The target is a KTSC domain-containing protein from Winslowiella.

Target sequence: MKRRSVNSSKIHTVAYDMENKLLEIEFQQRDIYRYQQVPLTVFHLLMAAESKGQFFAENIRHHYPANRIG

Starting antibody Fv, with its heavy (H:) and light (L:) chains each numbered sequentially: VH: EVQLQESGPGLVKPSETLSLTCTVSGFSLTSYYVSWVRQPPGKGLEWLGVMGTSGLKAYNSVFKSRLTISKDNSKNQVSLKLSSVTAADTAVYYCARLDSESFTYDYWGQGTLVTVSS VL: DIVLTQSPDSLAVSLGERATINCRASESLIMLDFTRLHWFQQKPGQPPKLLIYRASNRASGIPDRFSGSGSRTDFTLTISSLQAEDVAVYYCHQTYKDPFTFGGGTKVEIK

A model of the two together, with the target as the first chain:
């Protein structure tokens, strides 16, 4: 799973595993969360969003099974 | 068979609200996203926004203040409302199914022309 | 906004000859191994039809004569042997950054 920096005040890096539908988000505080069952289209919309922090809060944070991994 | 069909008034007065419905068949709105795209006469295509399976919405930021996309899963309908229209909003309006793997539009409706004129 | 510049604006090609259409993006379209550049065909009075997604993948039912290549900012659609049914306008489209934008189109005709 390749991790990439993004331009966001809240999110530092993002990684996505298309085969297993796993989304990993590293926040600017450096905590890392893994979100399960995230459709590829949700990932694409996150990466395209004008505000990735707002998109995450509204569409991801409470919508998928998640655990902290780092 | 996957099908999408746009419907609505062909003529809208300036400053009023353009309202369109996309009726889908052959797939479920709980399984696929639907985007709205428009094409002014003789010009290129312009993405407006998308309606997701769980109610997720994304809008072209240029139109965000005037644009509302909604859906009714039981009626297989996605709706578009664009307020305060001007002549610049005259276009053929398409709805299109967004495929998750390609992240682009694999099936399109036939389009409906909306003319903004006094 | 990401600007997609297509060239040429129009192209006349003899039946059975190669047609080549270029699309240049104002910034890189690659995110996490995904290239967010697609190609559509549009015939008069019809909706667009997906030909190529993510730069190089043929959509279902699209003949082998259509192929896409390129990376980052420079992309090419190739029709290896032009058929009469390929007369259309071709658009590149990016889904990398909001607003999602289209190129200005390339009209392909038979010479």
């Amino acid at each position: 799973m390749k991790r990439r920096s993004v331009n966001s005040s809240k999110i530092h890096t993002v990684a996505y595993d298309m085969e297993n539908k796993l989304l990993e988000i590293e926040f600017q505080q450096r905590d890392i969360y893994r979100y399960q069952q995230v459709p590829l289209t949700v990932f694409h919309l996150l990466m395209a969003a004008e505000s990735k922090g707002q998109f995450f809060a509204e569409n991801i944070r409470h919508h998928y099974p998640a655990n902290r991994i780092g | 068979e996957v099908q999408l069909q746009e419907s609505g008034p062909g003529l809208v007065k300036p400053s009023e609200t353009l309202s369109l419905t996309c009726t889908v068949s052959g797939f479920s709105l709980t399984s696929y996203y639907v985007s709205w795209v428009r094409q002014p006469p003789g010009k290129g295509l312009e993405w407006l926004g998308v309606m997701g399976t769980s109610g997720l919405k994304a809008y072209n930021s240029v139109f965000k203040s005037r644009l509302t996309i909604s859906k009714d899963n039981s009626k297989n309908q996605v709706s578009l409302k664009l307020s305060s229209v001007t002549a610049a909003d005259t276009a053929v309006y398409y709805c299109a199914r967004l495929d998750s793997e390609s992240f682009t539009y694999d099936y399109w409706g036939q389009g409906t022309l909306v003319t903004v004129s006094s | 906004d990401i600007v997609l510049t297509q060239s040429p604006d129009s192209l006349a090609v003899s039946l059975g000859e190669r047609a080549t259409i270029n699309c240049r993006a104002s910034e890189s379209l690659i995110m996490l191994d995904f290239t967010r550049l697609h190609w559509f065909q549009q015939k008069p009075g019809q909706p667009p039809k997906l030909l190529i997604y993510r730069a190089s993948n043929r959509a279902s039912g699209i003949p082998d004569r259509f192929s896409g290549s390129g990376s980052r900012t420079d992309f090419t659609l190739t029709i290896s042997s032009l058929q009469a049914e390929d007369v259309a306008v071709y658009y590149c489209h990016q889904t990398y950054k909001d607003p999602f934008t289209f190129g200005g189109g390339t009209k392909v005709e038979i010479k």

None of these binders has been made or tested, so every structure and binding effect is a prediction.

## Step 1: H:S54K

When introduced into this binder, H:S54K is predicted to improve binding. In CDR-H2, H:Ser54 has no steady contact. The longer lysine packs against the target's Tyr64 and makes a backbone hydrogen bond to its His63. (Residues without a prefix are always the target's.) H:Lys57 and H:Ser61 also gain hydrogen bonds, to Asn59 and Glu50 respectively. Extra reach seems to help, and this becomes the running best.

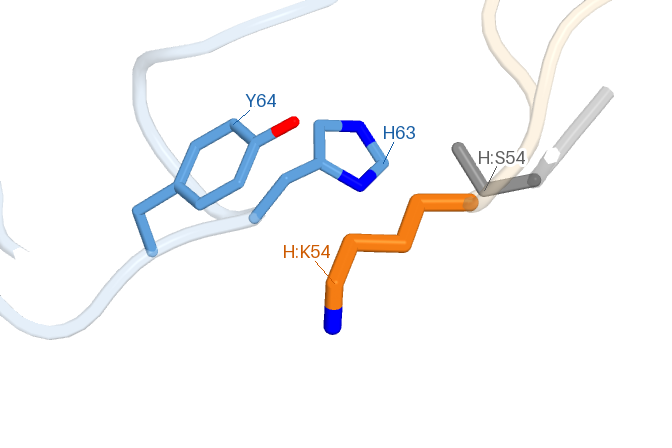
H:S54K beside His63 and Tyr64, with the old side chain gray, the new one orange and target residues blue. Only one of the repeated predictions is pictured each time, with dashes for its possible hydrogen bonds; a bond that most other predictions lack is treated as absent in the text.

## Step 2: H:Y33L + H:V50G

The H:Y33L + H:V50G variant, modelled with the target, is seemingly a far weaker binder. H:Tyr33 in CDR-H1 rests on Thr41 and Leu45, and H:Val50 in CDR-H2 also meets Leu45. Shrinking both may leave that helix poorly covered, but the variant has no reliable pose, and neither edit can be blamed alone. We keep neither.

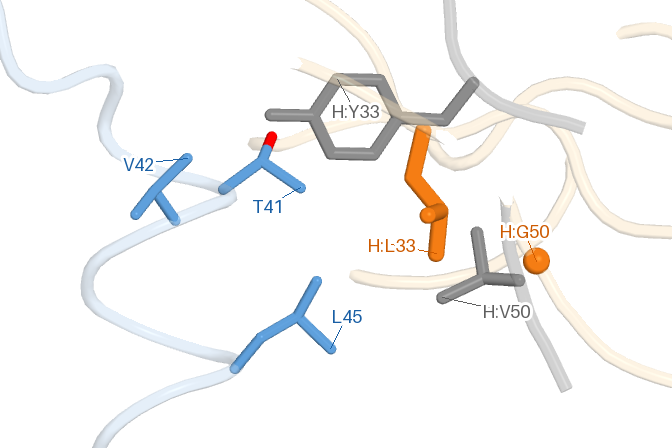
H:Y33L + H:V50G with Thr41, Val42 and Leu45.

## Step 3: L:Y96T

L:Y96T against the running best: equivalent in predicted binding. L:Tyr96 in CDR-L3 only grazes Met47 and Ala48, and threonine still grazes Ala48, so the ring apparently contributes little. Tyrosine stays.

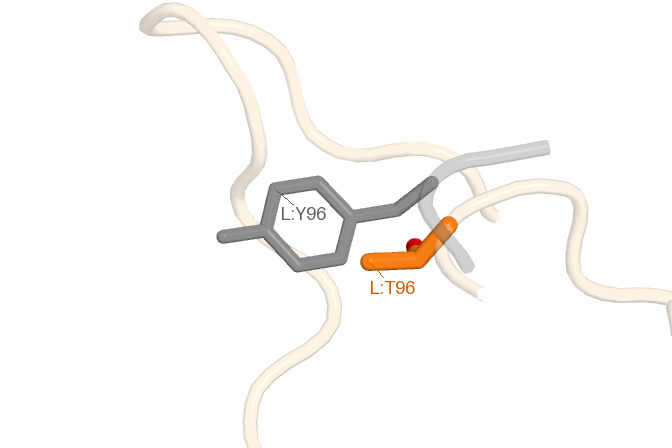
L:Y96T, with no target residue near enough to draw.

## Step 4: H:Y33R

With H:Y33R, the modelled binder may well hold the target far less tightly. Tyrosine lies against Thr41 and Leu45, whereas arginine yields no dependable pose. A charge is plausibly unwelcome on this uncharged patch, and we discard the edit.

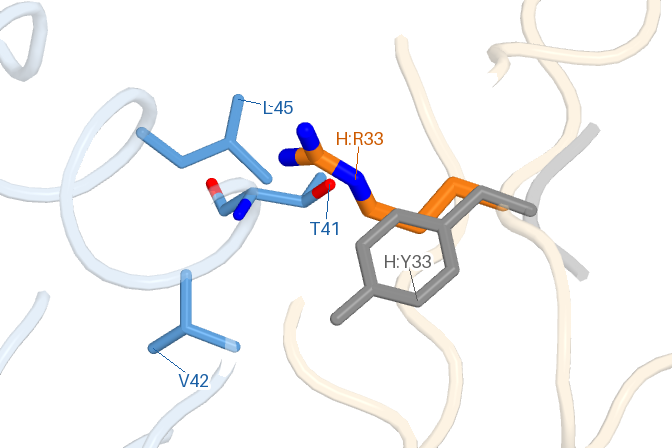
H:Y33R laid onto the earlier design's pose, with Thr41, Val42 and Leu45.

## Step 5: H:V50R

The H:V50R variant shows poorer predicted binding. Arginine packs against Leu45, as valine does, but its neighbours change. H:Lys54 trades its hydrogen bond to His63 for packing and loses Tyr64, while H:Leu56 loses Val42. The bulky, charged side chain may unsettle CDR-H2, so valine stays.

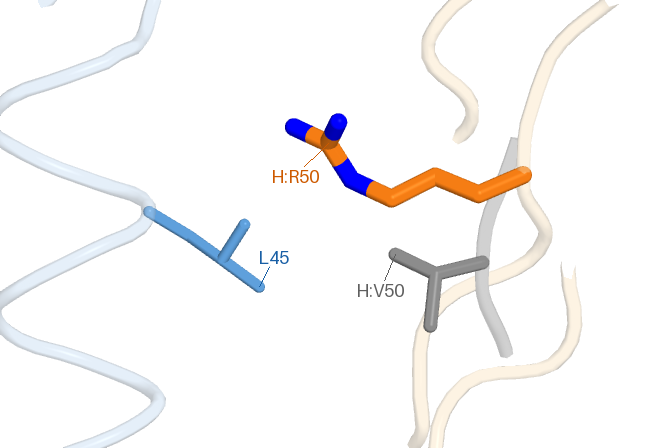
H:V50R next to Leu45.

## Step 6: H:S100Y

In silico, H:S100Y should lower affinity. H:Ser100 in CDR-H3 just brushes Leu40 and Thr41. There may be too little room for a ring, though without a trustworthy pose that is a guess. We keep serine.

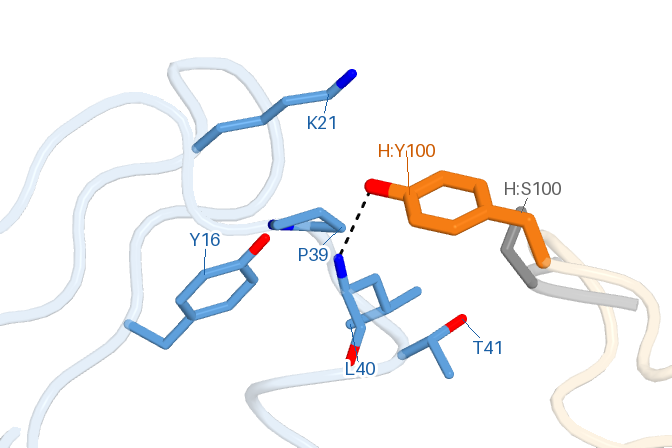
H:S100Y with Tyr16, Lys21, Pro39, Leu40 and Thr41.

## Step 7: L:R36E

Introducing L:R36E is predicted to improve binding. L:Arg36 in CDR-L1 packs against His44 and hydrogen-bonds to it. Glutamate retains only the packing, but L:Met31 now touches His44 and L:Thr95 makes a backbone hydrogen bond to it. Perhaps the smaller, acidic side chain lets the histidine settle better among the light-chain loops. We carry the edit forward.

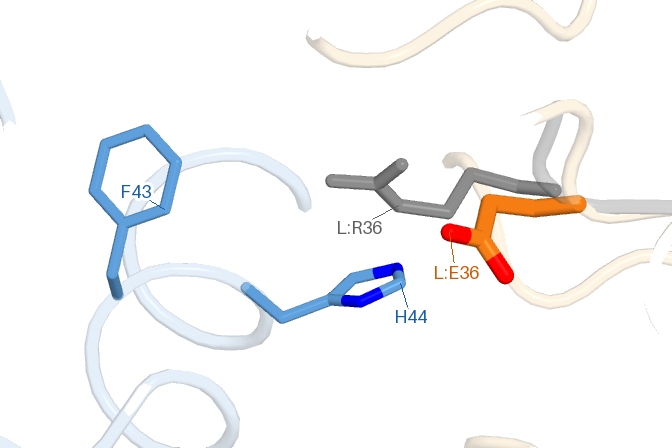
L:R36E beside Phe43 and His44.

## Step 8: H:L56R + L:Y96T

Modelled with the target, H:L56R + L:Y96T appears to be a much weaker binder. H:Leu56 in CDR-H2 nestles against Val42, Leu45 and Asn59, while L:Tyr96 skims Ala48. The variant cannot be placed with confidence. Since L:Y96T alone was neutral on an earlier design, suspicion falls on putting arginine into a largely hydrophobic site. Both edits are dropped.

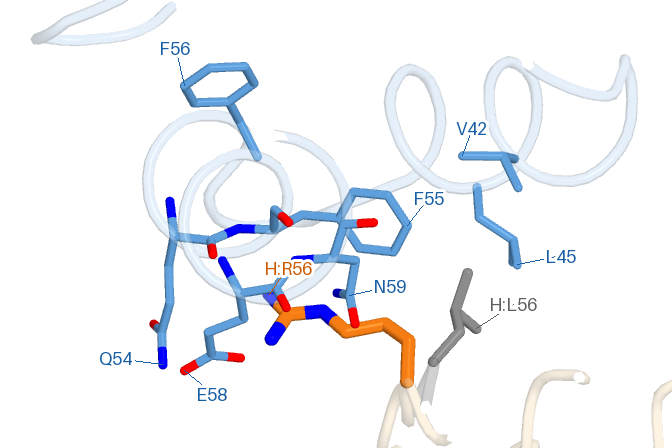
H:L56R laid onto the earlier design's pose, with Val42, Leu45, Gln54, Phe55, Phe56, Glu58 and Asn59.

## Step 9: L:F100H

L:F100H against the running best: far weaker in predicted binding. L:Phe100 in CDR-L3 covers Leu45 and Ala48, and with histidine no convincing pose emerges. A smaller, polar ring is probably a poor partner for these nonpolar side chains. Phenylalanine stays.

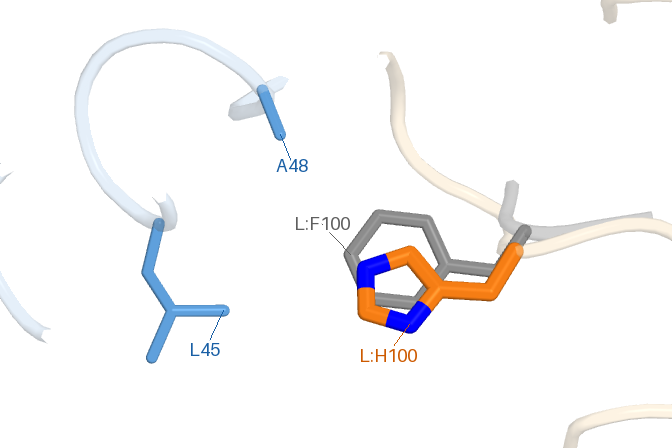
L:F100H with Leu45 and Ala48.

## Step 10: H:Y33L

With H:Y33L alone, the modelled binder may well bind just as before. Leucine only skims Thr41 and Leu45, where tyrosine packs, so close aromatic contact seems dispensable. This points to H:V50G, or the combination, as the trouble in step 2, although the running best has since changed. We retain tyrosine.

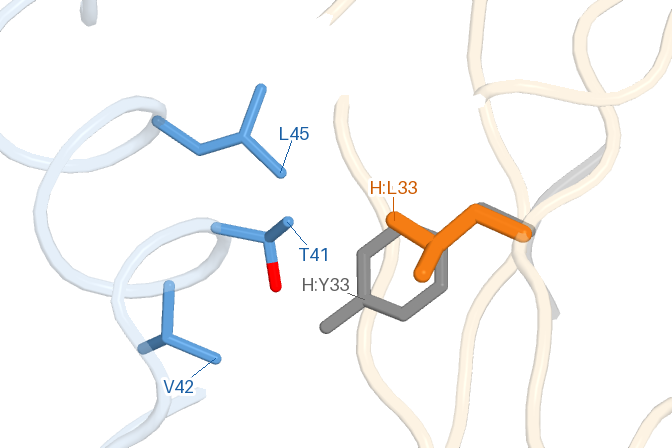
H:Y33L with Thr41, Val42 and Leu45.

## Step 11: H:L56F

The H:L56F variant shows poorer computed binding. Phenylalanine keeps leucine's contacts with Leu45 and Asn59 and exchanges Val42 for Phe55. Farther off, H:Lys64 loses a hydrogen bond to Gln54, and His44 swaps L:Thr95 for L:Glu36 and L:Arg54 as bonding partners. These mixed changes give no clear explanation, though the ring may be too bulky. Leucine stays.

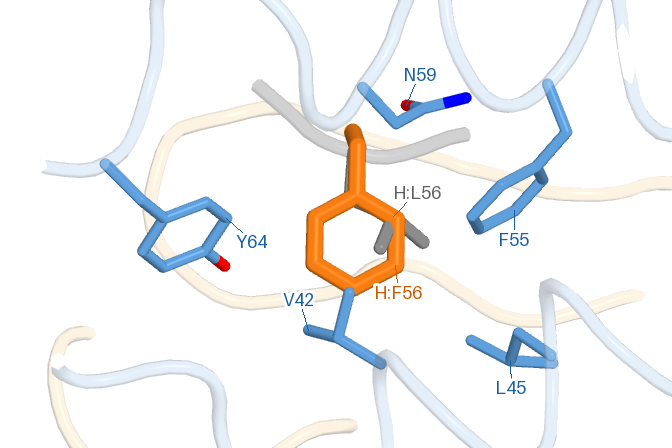
H:L56F among Val42, Leu45, Phe55, Asn59 and Tyr64.

## Step 12: L:F34Y

In silico, L:F34Y should leave affinity about the same. L:Phe34 in CDR-L1 lies against Met18 and Leu40, and tyrosine keeps only Met18. Its hydroxyl finds no bonding partner on the target, and we pass over the edit.

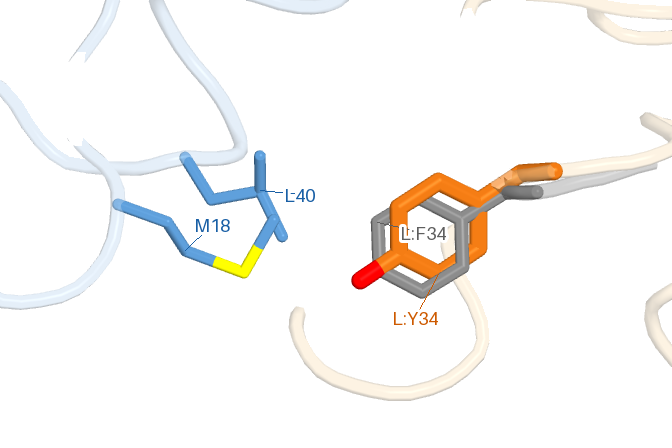
L:F34Y beside Met18 and Leu40.

## Step 13: L:F100L

In this binder, L:F100L is predicted to impair binding. Where phenylalanine covers Leu45 and Ala48, leucine loses the first and hardly reaches the second. Taken with the histidine result, this suggests the site needs both size and nonpolar character. We keep phenylalanine.

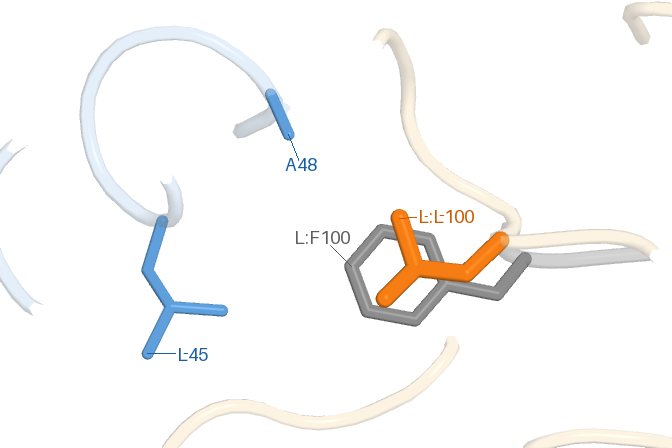
L:F100L with Leu45 and Ala48.

## Step 14: H:L56V

The H:L56V variant, modelled in the complex, seems no different as a binder. Valine gives up leucine's contacts with Val42 and Leu45, keeps Asn59 and picks up Phe55. The site apparently tolerates a smaller aliphatic side chain better than a large ring. With nothing gained, leucine stays.

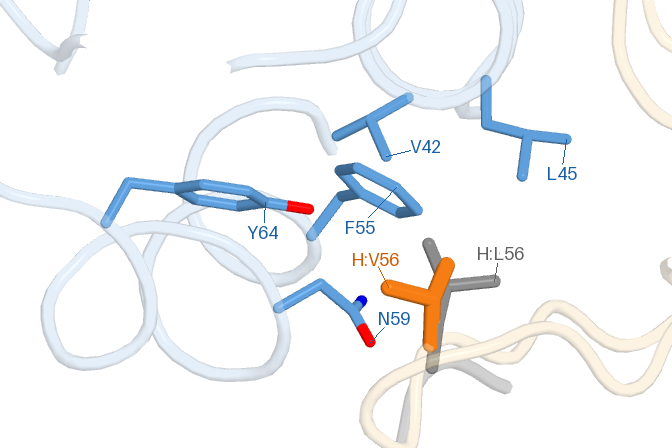
H:L56V among Val42, Leu45, Phe55, Asn59 and Tyr64.

## Step 15: L:D98Q

L:D98Q against the running best: stronger in predicted binding. L:Asp98 in CDR-L3 makes a backbone-to-backbone hydrogen bond with Ala48, but its negative charge sits near Glu50. Glutamine preserves the bond and adds packing against Ala48, and removing the repulsion probably helps. Other contacts shift both ways, with L:Asp33 gaining a salt bridge to Lys2 while L:Glu36 and L:Thr95 let go of His44. This is the new running best.

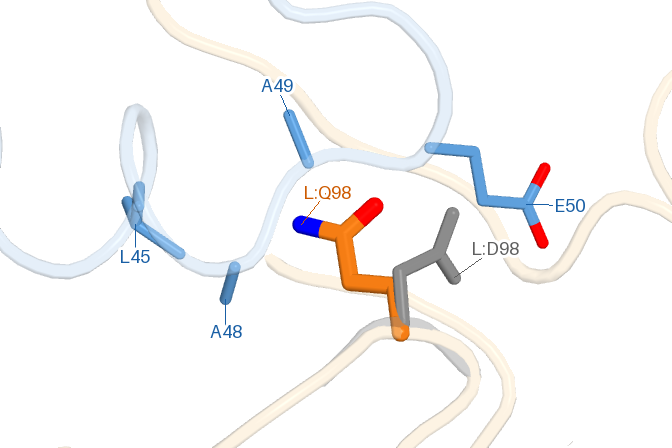
L:D98Q with Leu45, Ala48, Ala49 and Glu50.

## Step 16: L:M31L + L:L32D

With L:M31L + L:L32D, the modelled binder may well grip the target more tightly. In CDR-L1, L:Leu31 keeps methionine's contacts with His44 and Met47 and adds Phe43. Its neighbour, formerly a leucine against Phe43, is now L:Asp32 and forms a salt bridge with Arg4. Both changes make chemical sense, but we cannot divide the credit. Both are carried forward.

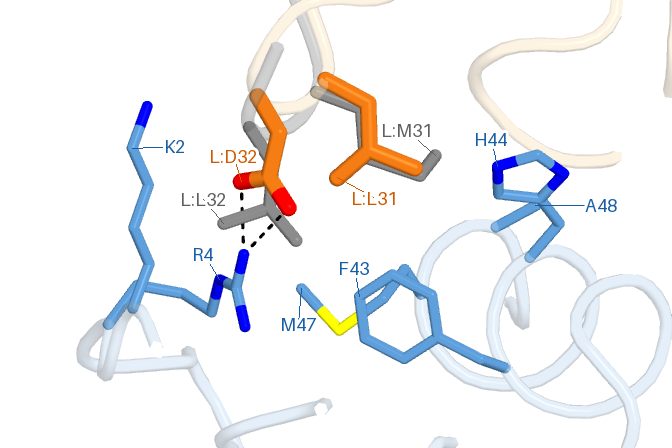
L:M31L + L:L32D with Lys2, Arg4, Phe43, His44, Met47 and Ala48.

## Step 17: H:K57R

The H:K57R variant shows unchanged predicted binding. At this CDR-H2 position, lysine and arginine carry the same charge and both only brush Asn59, so the swap probably matters little. Lysine stays.

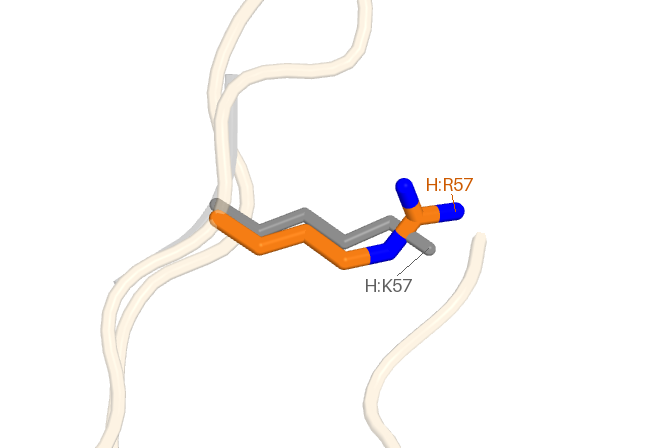
H:K57R, with no target residue near enough to draw.

## What this target wants

The best design overall comes from step 16 and combines H:S54K + L:R36E + L:D98Q + L:M31L + L:L32D. It is predicted to bind far better than the starting antibody, with a confidently modelled interface.

Final sequence: VH: EVQLQESGPGLVKPSETLSLTCTVSGFSLTSYYVSWVRQPPGKGLEWLGVMGTKGLKAYNSVFKSRLTISKDNSKNQVSLKLSSVTAADTAVYYCARLDSESFTYDYWGQGTLVTVSS VL: DIVLTQSPDSLAVSLGERATINCRASESLILDDFTELHWFQQKPGQPPKLLIYRASNRASGIPDRFSGSGSRTDFTLTISSLQAEDVAVYYCHQTYKQPFTFGGGTKVEIK

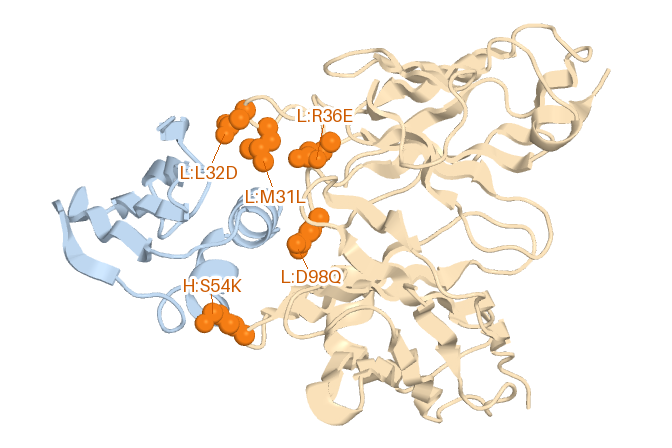
The whole final complex, with the target pale blue, the binder pale orange and side chains that differ from the start as orange spheres.

The predictions favor nonpolar cover for the target's helical stretch from Leu40 to Ala48. L:Phe100 supplies a large hydrophobic ring over Leu45 and Ala48, and neither replacement matches it. H:Leu56 meets Leu45, Phe55 and Asn59, where a modest aliphatic side chain, leucine or valine, suits best. H:Tyr33 covers Thr41 and Leu45, with leucine tolerated. H:Phe103, never varied, and L:Leu31 and L:Phe34 add packing around His44.

Around that core, the predictions favor reach and compatible charges: lysine at H:54 to meet Tyr64, glutamate over arginine at L:36, neutral glutamine at L:98 near Glu50, and aspartate at L:32 facing Arg4, tried only together with L:Leu31. H:Ser61 and L:Arg54 contribute hydrogen bonds to Glu50 and His44 respectively.

They disfavor arginine at H:33, H:50 and probably H:56, bulky rings at H:56 and H:100, a smaller or polar side chain at L:100, and shrinking H:33 and H:50 together.